# Designing a minibinder for an M67 family metallopeptidase

The target is a bacterial M67 family metallopeptidase.

Target sequence: MSRATIRRASLDAIVAHAEREFPHECCGFIIGNDSSEEVRPIANIQDRKHAEDPAAFPRDARTAFLMEPKEHLAVLNEIDRRQLALRIVYHSHPDHEAYFSETDRAQACSFDPSEPDYPDTAYVVLSIRAARFVRAAAFVWDPTAREFVESPLEVE

Starting binder: NKEIEIFLELLKDQQKKSPALAYYYDALEKAKKGEATEDESTIVTVLIVLLRKFLKRKGIKKYLQ

Predicted starting complex, target first:
């Protein structure tokens, strides 16, 4: 069973990122191995896509995120090059609860609605209200139930 | 190429489930036609990396070449 863990420094960094980006959703990765954990913030381009094609992208960055493609690819390449694990994918919900929505779920499962892109990775959602961190929730894939389930996020 | 066609088939029914999936589908269609922007080509590369990992987990190696 995968357990969702995060180092204190990483949690502080993603909280700061989420507060800094308020009232927009922020996003990024936490990568590492047994001896290190590194945060990789990624630009949210949702406002750009909304402005370019509001019919295709009716939500803006206040309620949705889309990772900047070059930054996304760079992290995937870094993970492979350094033989690291993708430990966490995170994003924030400004002025909302830390829940895993149907849209979040769909974006996690690009190829098959019942198989996530990153089956061993925890998905962490940060609730930010009035520009202040409220709480984080972690969601992990249960391959037997074929569901994302909420898991305690343990700070180490 | 063959990976783009696999992706298009996988995303055909998924694209309505989120704007991000619709964007991925559109980028793949444009790449197939040789009409992708630099950003769209980059997202296609991301998707191919993810697809290769997905297929490897499923033991479907014939699509990894």
């Amino acid at each position: 069973m995968s357990r969702a863990t995060i180092r204190r420094a990483s949690l502080d960094a993603i909280v700061a990122h989420a507060e800094r980006e308020f009232p927009h959703e922020c996003c990024g990765f936490i990568i590492g191995n047994d001896s290190s954990e590194e945060v990789r913030p990624i630009a949210n381009i949702q406002d750009r896509k909304h402005a370019e094609d509001p019919a295709a992208f009716p939500r803006d960055a206040r309620t949705a995120f889309l990772m900047e493609p070059k930054e996304h690819l760079a992290v995937l390449n870094e993970i492979d090059r350094r033989q690291l694990a993708l430990r966490i994918v995170y994003h924030s919900h400004p002025d909302h609860e830390a829940y895993f929505s149907e849209t979040d779920r769909a974006q996690a499962c690009s190829f098959d609605p019942s198989e996530p892109d990153y089956p061993d990775t925890a998905y962490v959602v940060l609730s930010i209200r009035a520009a202040r961190f409220v709480r984080a929730a972690a969601f992990v894939w249960d391959p037997t139930a074929r569901e994302f389930v909420e898991s305690p996020l343990e700070v180490e | 190429n063959k990976e783009i066609e696999i992706f298009l088939e996988l995303l055909k029914d998924q694209q309505k489930k989120s704007p991000a999936l619709a964007y991925y589908y559109d980028a793949l269609e444009k790449a197939k036609k040789g009409e992708a922007t630099e950003d769209e080509s980059t997202i296609v590369t991301v998707l191919i990396v993810l697809l290769r990992k997905f297929l490897k987990r499923k033991g479907i190696k014939k699509y990894l070449q």

All structures and outcomes here are computed predictions, not measurements.

## Across the binder's three helices

Problem 1. In the starting binder, our first reference, Phe7 rests on target Phe111, and Lys17 grazes target Ala106 and Pro113. What follows from tryptophan in place of Phe7 and valine in place of Lys17?

Solution. Predicted affinity is about the same, and a tie leaves the reference unchanged. Trp7 adds target Ser110, while Val17 meets target Ala106 and makes a backbone hydrogen bond to Thr103. Extra contacts need not improve a design.

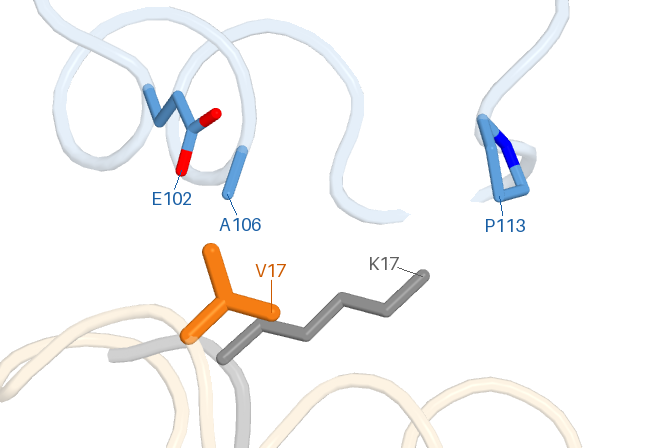
Valine in place of Lys17 near target Glu102, Ala106 and Pro113, with the old side chain gray, the new orange and target residues blue. Dashes in these pictures mark polar contacts in a single prediction; the description keeps to bonds found in a majority of the models.

Problem 2. Binder Tyr23 lies against target Lys49, Phe57 and Leu66; binder Arg57 touches target Pro119 and hydrogen-bonds to the backbone of Pro116 and Asp117. How do phenylalanine in place of Tyr23 and glycine in place of Arg57 fare?

Solution. The ranking holds steady. Phe23 adds target Pro69, and Gly57 has no lasting partner. Either the lost hydrogen bonds matter little or the substitutions offset each other.

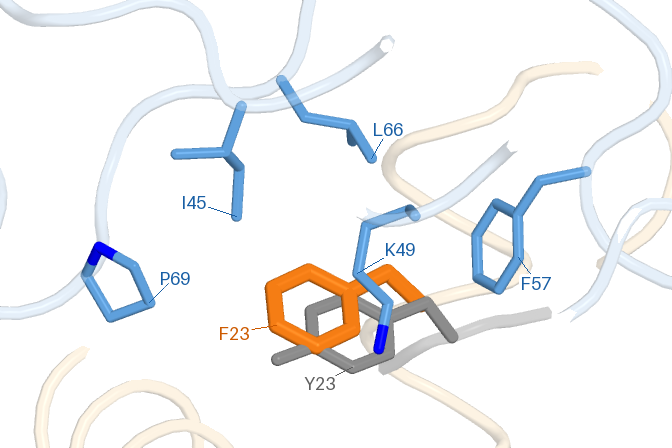
Phenylalanine in place of Tyr23, with target Lys49, Phe57, Leu66 and Pro69.

Problem 3. Binder Lys17 skims the target, while binder Asp39 forms a salt bridge with target Arg48 near the like-charged Glu68. What about glutamate in place of Lys17 and serine in place of Asp39?

Solution. The pair is predicted to impair binding and is dropped. Glu17 has no stable contact, Ser39 only brushes target Pro69, and binder Leu10 leaves target Phe111. These losses may add up, but neither substitution can be blamed alone.

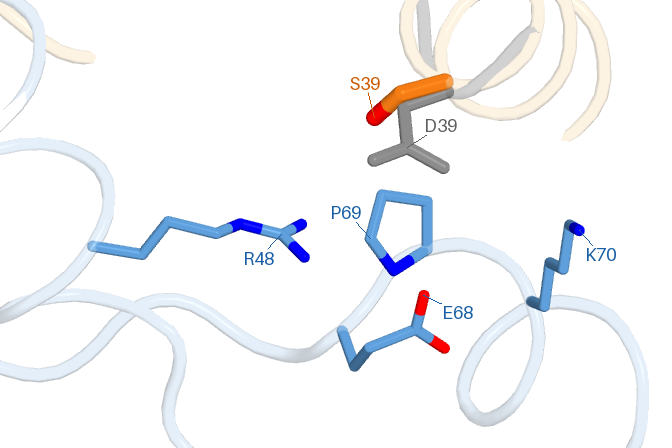
Serine in place of Asp39, with target Arg48, Glu68 and Pro69.

Problem 4. Binder Leu50, on the third helix, sits against target Leu76, Phe111 and Tyr118. What does lysine in place of Leu50 do?

Solution. This design is predicted to bind more tightly and becomes the reference. Lys50 keeps those neighbors and adds contact and a salt bridge with target Asp117. Reaching Asp117 probably helps, while lysine's hydrocarbon stem can still pack like leucine.

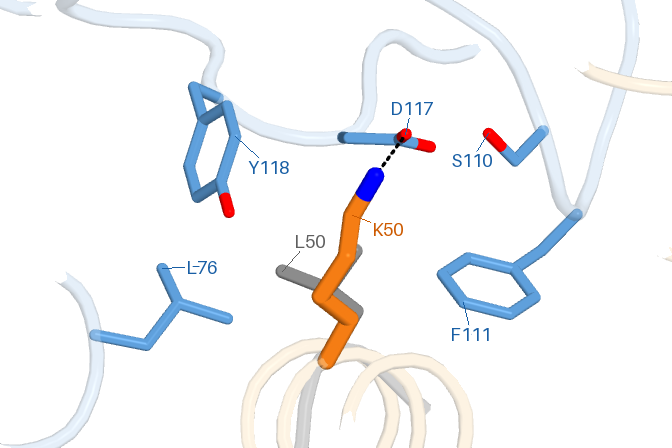
Lysine in place of Leu50, with target Leu76, Phe111, Asp117 and Tyr118.

## The second helix and its surroundings

Problem 5. Binder Ala20 touches target Gln107, and binder Thr42 meets target Pro69, Lys70 and Leu73. What comes of aspartate in place of Ala20 and tyrosine in place of Thr42?

Solution. Predicted binding hardly moves. Asp20 hydrogen-bonds to target Gln107, and Tyr42 keeps threonine's partners. Contacts lost elsewhere, including binder Glu38 with target Lys70, may cancel any gain.

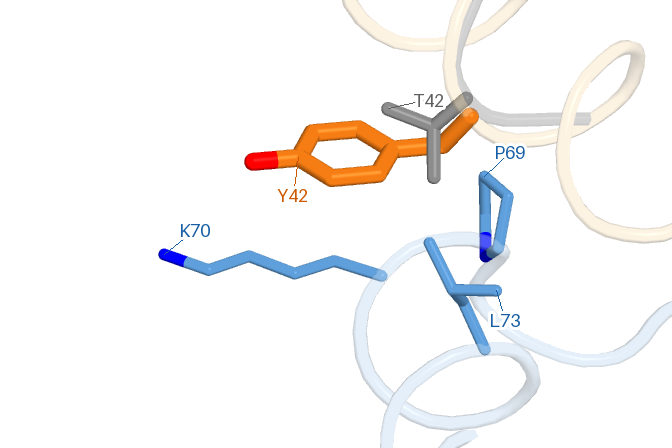
Tyrosine in place of Thr42, with target Pro69, Lys70 and Leu73.

Problem 6. The ring of binder Tyr23 contacts target Lys49, Phe57 and Leu66. How does leucine in place of Tyr23 compare?

Solution. It ranks level with the reference. Leu23 reaches the same residues, suggesting that this patch needs nonpolar bulk but not necessarily a ring.

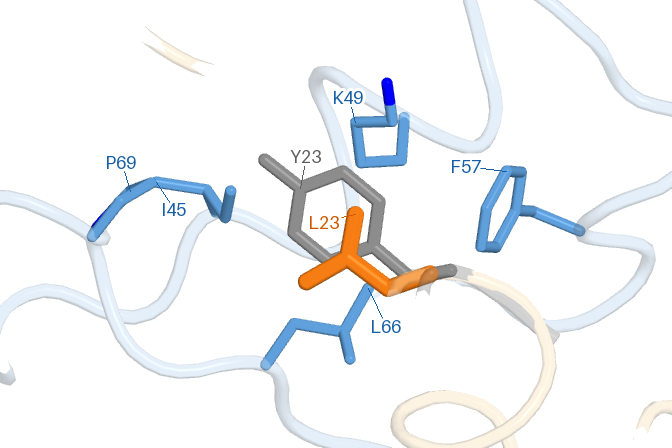
Leucine in place of Tyr23, with target Lys49, Phe57 and Leu66.

Problem 7. Binder loop residue Ser18 touches target Thr103 and Gln107, and binder Ala20 also meets Gln107. What happens with glutamate in place of Ser18 and glycine in place of Ala20?

Solution. Predicted affinity stays similar. Glu18 contacts target Ala106 near the like-charged Glu102, and Gly20 scarcely reaches target Gln107. The contacts do not explain why this is tolerated.

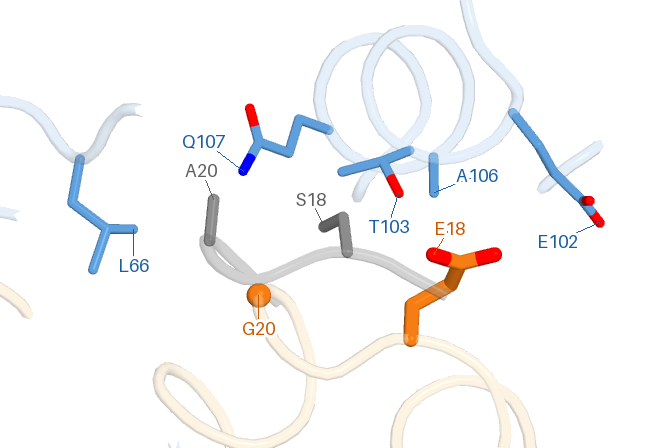
Glutamate in place of Ser18 and glycine in place of Ala20, with target Glu102, Ala106 and Gln107.

Problem 8. Binder Ala20 adjoins target Gln107, and binder Lys50 pairs with target Asp117. What is the effect of glutamate in place of Ala20 and isoleucine in place of Lys50?

Solution. The round is a tie. Glu20 touches target Leu66 and hydrogen-bonds to Gln107; Ile50 keeps lysine's neighbors without the salt bridge. Packing against target Asp117 may suffice, or Glu20 may compensate.

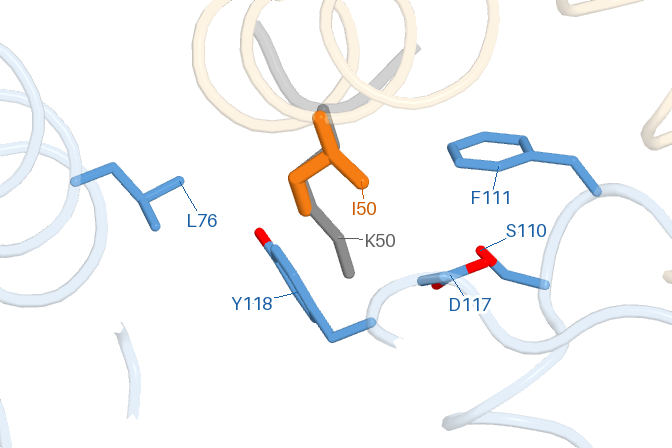
Isoleucine in place of Lys50, with target Leu76, Phe111, Asp117 and Tyr118.

Problem 9. Binder Pro19 lightly touches a target patch including Phe57, Leu66 and Gln107; binder Val46 sits on target His72 and Leu73. How do lysine in place of Pro19 and isoleucine in place of Val46 fare?

Solution. Predicted affinity is far lower, so both are discarded. The binder adopts a different pose, with Ile46 at target Phe111 and Lys19 lacking a steady partner. Proline may have shaped the start of the second helix, or isoleucine may crowd valine's site.

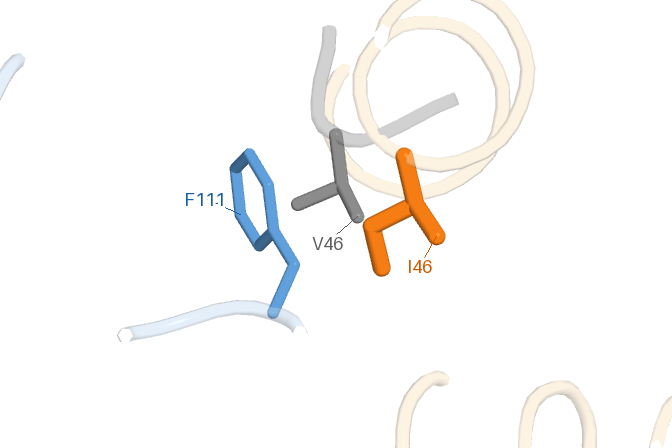
Isoleucine in place of Val46 near target Phe111, with the old binder laid onto the new pose.

Problem 10. Binder Leu21 leans on target Ala106 and Ser110. What does threonine in place of Leu21 do?

Solution. Little changes in the ranking. Thr21 retains only target Ser110, so its contact with Ala106 seems dispensable.

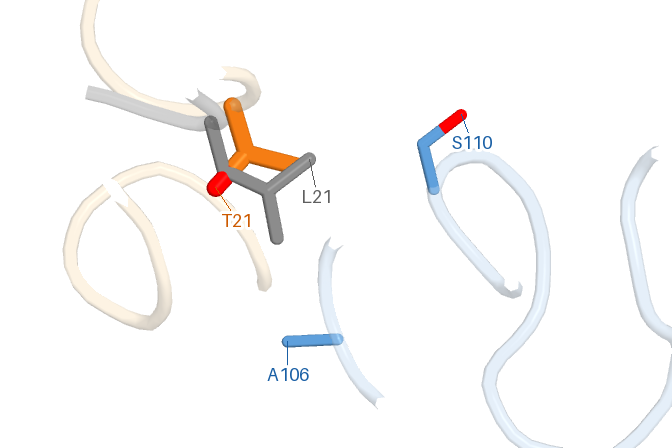
Threonine in place of Leu21, with target Ala106 and Ser110.

## The target's Phe111 loop and charged patches

Problem 11. Binder Leu11 grazes target Ser110, and binder Lys50 bridges to target Asp117. What follows from methionine in place of Leu11 and leucine in place of Lys50?

Solution. The variant is predicted to bind about equally well. Met11 lies against target Ser110 and Phe111, while Leu50 keeps only target Phe111 and Tyr118. Since leucine ranks below lysine in round 4, Met11 may make up the difference.

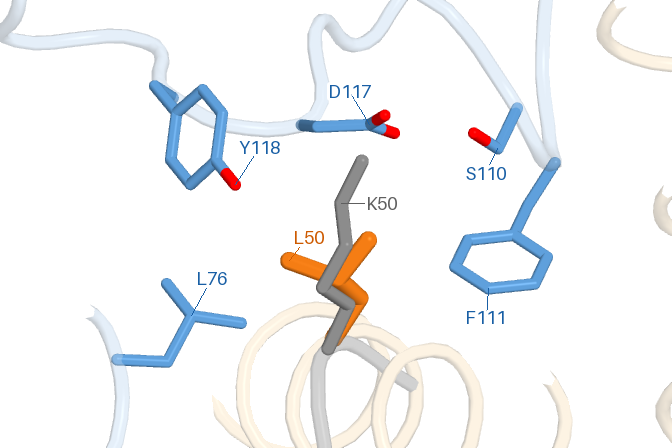
Leucine in place of Lys50, with target Phe111, Asp117 and Tyr118.

Problem 12. Binder Glu38 touches target Lys70, and binder Phe54 rests on target Phe111 and Glu115. What about aspartate in place of Glu38 and lysine in place of Phe54?

Solution. No clear change is predicted. The shorter Asp38 hardly reaches target Lys70; Lys54 keeps target Phe111 and forms a salt bridge with Glu115. Gain and loss may balance.

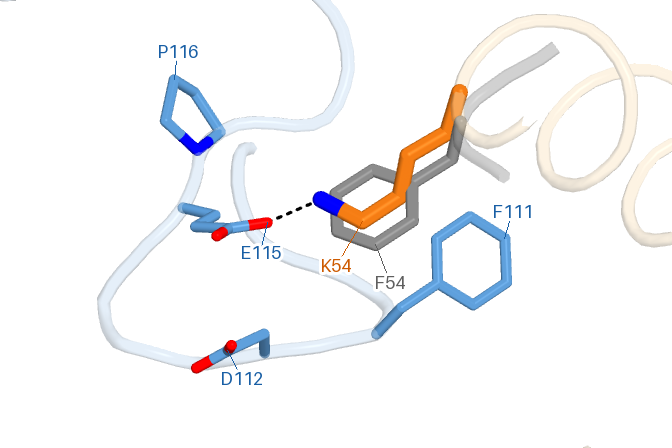
Lysine in place of Phe54, with target Phe111 and Glu115.

Problem 13. Binder Leu11 skims target Ser110, and in this reference binder Asp39 pairs with target Arg48 and Lys70, near Glu68. How do glutamine in place of Leu11 and asparagine in place of Asp39 compare?

Solution. They rank alongside the reference. Gln11 hydrogen-bonds to the target backbone at Ser110 and Phe111, and Asn39 keeps only target Pro69. Those bonds, or relief from repulsion by target Glu68, may offset the lost salt bridges.

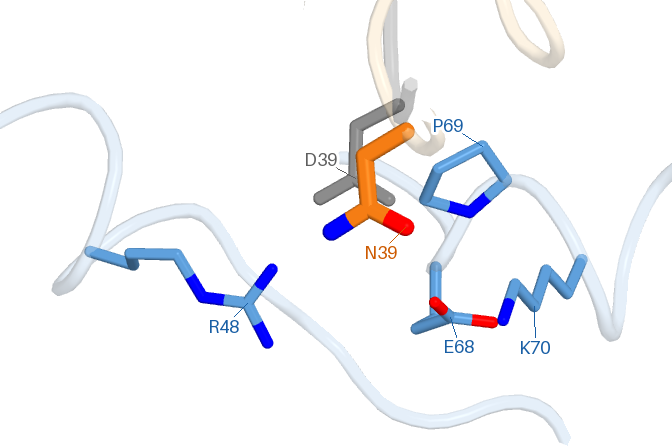
Asparagine in place of Asp39, with target Arg48, Glu68, Pro69 and Lys70.

Problem 14. Binder Tyr23 covers the target's Phe57 patch, and binder Glu38 meets target Lys70. What comes of phenylalanine in place of Tyr23 and lysine in place of Glu38?

Solution. Predicted affinity is essentially unchanged. Phe23 adds target Ile45 and Pro69, while Lys38 makes no persistent contact. Tolerance of a reversed charge suggests that binder position 38 contributes little.

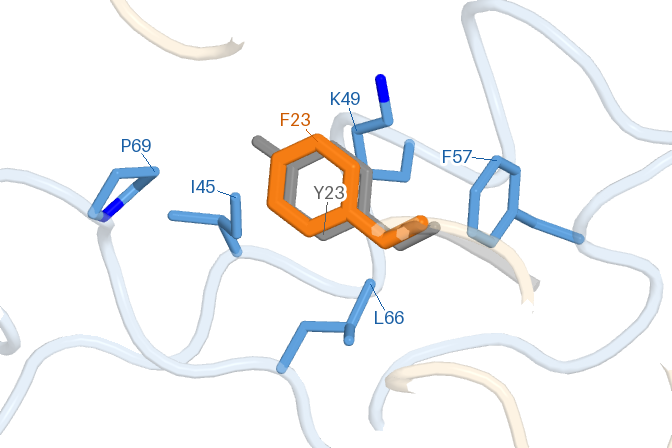
Phenylalanine in place of Tyr23, with target Ile45, Phe57 and Pro69.

Problem 15. Binder Gln14 lies against target Pro113. What does methionine in place of Gln14 do?

Solution. The two designs rank about equally. Met14 also meets target Pro113, so a similarly long side chain apparently serves in this reference.

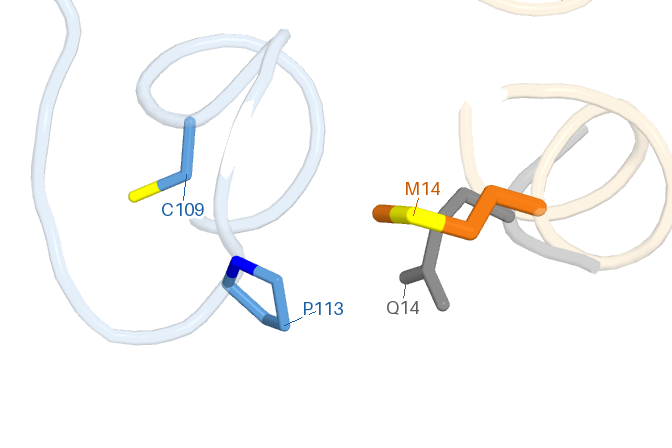
Methionine in place of Gln14, with target Cys109 and Pro113.

Problem 16. Binder Leu11 brushes target Ser110, and binder Lys50 contacts target Leu76, Phe111, Asp117 and Tyr118. What happens with alanine in place of Leu11 and isoleucine in place of Lys50?

Solution. Together they are predicted to improve binding, giving a new reference. Ile50 keeps target Asp117 and Tyr118. Binder Ala11 and Gln14 now reach target Phe111, and binder Ser18 hydrogen-bonds to target Gln107. The small alanine may let the first helix settle closer, though neither substitution is tested alone.

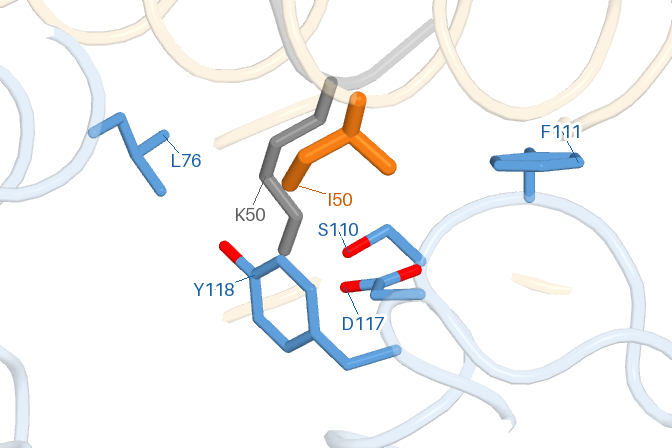
Isoleucine in place of Lys50, with target Phe111, Asp117 and Tyr118.

Problem 17. Binder Phe54 still rests on target Phe111 and Glu115. How does lysine in place of Phe54 fare by itself?

Solution. Predicted binding is much the same. Lys54 keeps target Phe111 and forms salt bridges with Asp112 and Glu115. These may merely repay the cost of losing the ring and stripping water from the charges.

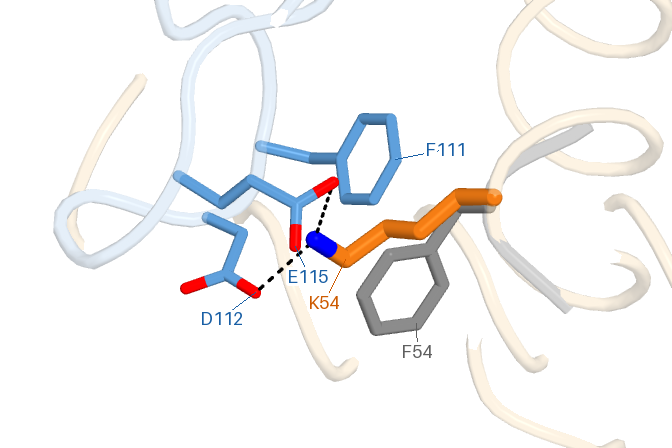
Lysine in place of Phe54, with target Phe111, Asp112 and Glu115.

Problem 18. Binder Ala11 touches target Phe111. Binder Gln14 now meets target Ser110, Phe111 and Pro113 and hydrogen-bonds to the backbone of Ala106 and Cys109. What about isoleucine in place of Ala11 and methionine in place of Gln14?

Solution. This variant is predicted to bind more weakly, and the reference stands. Ile11 only grazes target Ser110, and Met14 retains just target Pro113. Unlike in round 15, glutamine has hydrogen bonds to lose, and the branched isoleucine may also push the helix away.

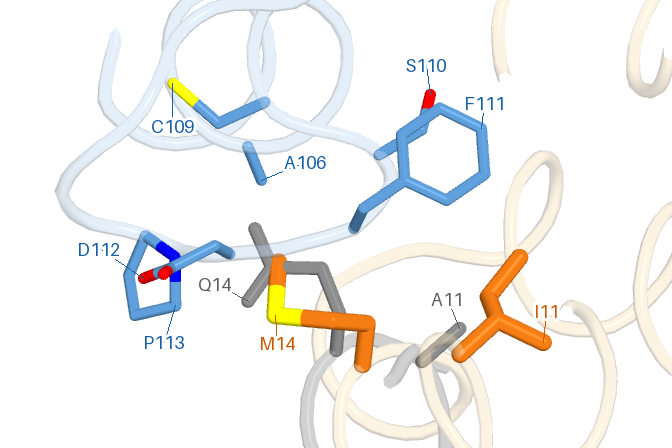
Isoleucine in place of Ala11 and methionine in place of Gln14, with target Ala106, Cys109, Phe111 and Pro113.

Problem 19. Binder Asp39 pairs with target Arg48 and Lys70 close to Glu68, and binder Thr45 touches target Leu73. What follows from glutamate in place of Asp39 and alanine in place of Thr45?

Solution. Predicted affinity is higher, and both substitutions enter the reference. Glu39 forms salt bridges with target Arg48 and Lys49, while Ala45 keeps target Leu73. The longer acid may escape repulsion from target Glu68, and alanine may steady the helix; their shares are unresolved.

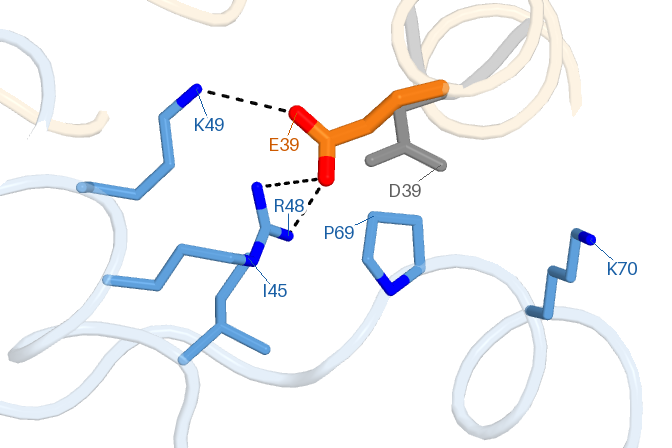
Glutamate in place of Asp39, with target Arg48, Lys49 and Lys70.

## The whole interface

The best design comes from round 19 and carries Ala11, Glu39, Ala45 and Ile50. It ranks far better than the start, and its interface is predicted with confidence.

Final binder: NKEIEIFLELAKDQQKKSPALAYYYDALEKAKKGEATEEESTIVAVLIVILRKFLKRKGIKKYLQ

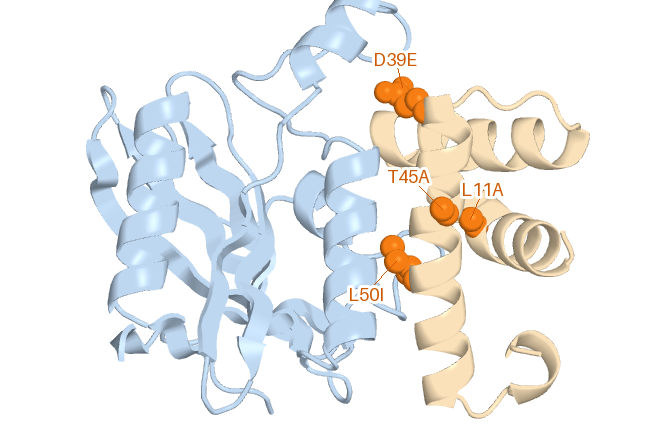
The final complex, with the target pale blue, the binder pale orange and side chains that differ from the start as orange spheres.

The predictions favor surrounding target Phe111 with nonpolar binder residues: Phe7, Leu10, a small Ala11 and Phe54, where lysine also serves. Nearby, they favor hydrogen bonds from binder Gln14 to the target backbone and from binder Ser18 to target Gln107. Binder position 23 suits a bulky side chain, aromatic or aliphatic, against target Phe57 and Leu66.

Along the third helix, the favored binder places Glu39 beside target Arg48 and Lys49, compact Ala45 and Val46 on target Leu73, and isoleucine or lysine at position 50 against target Asp117 and Tyr118. Binder positions 20, 21, 38 and 57 appear tolerant.

The predictions disfavor three binder pairings: Glu17 with Ser39, Ile11 with Met14 and, most strongly, Lys19 with Ile46.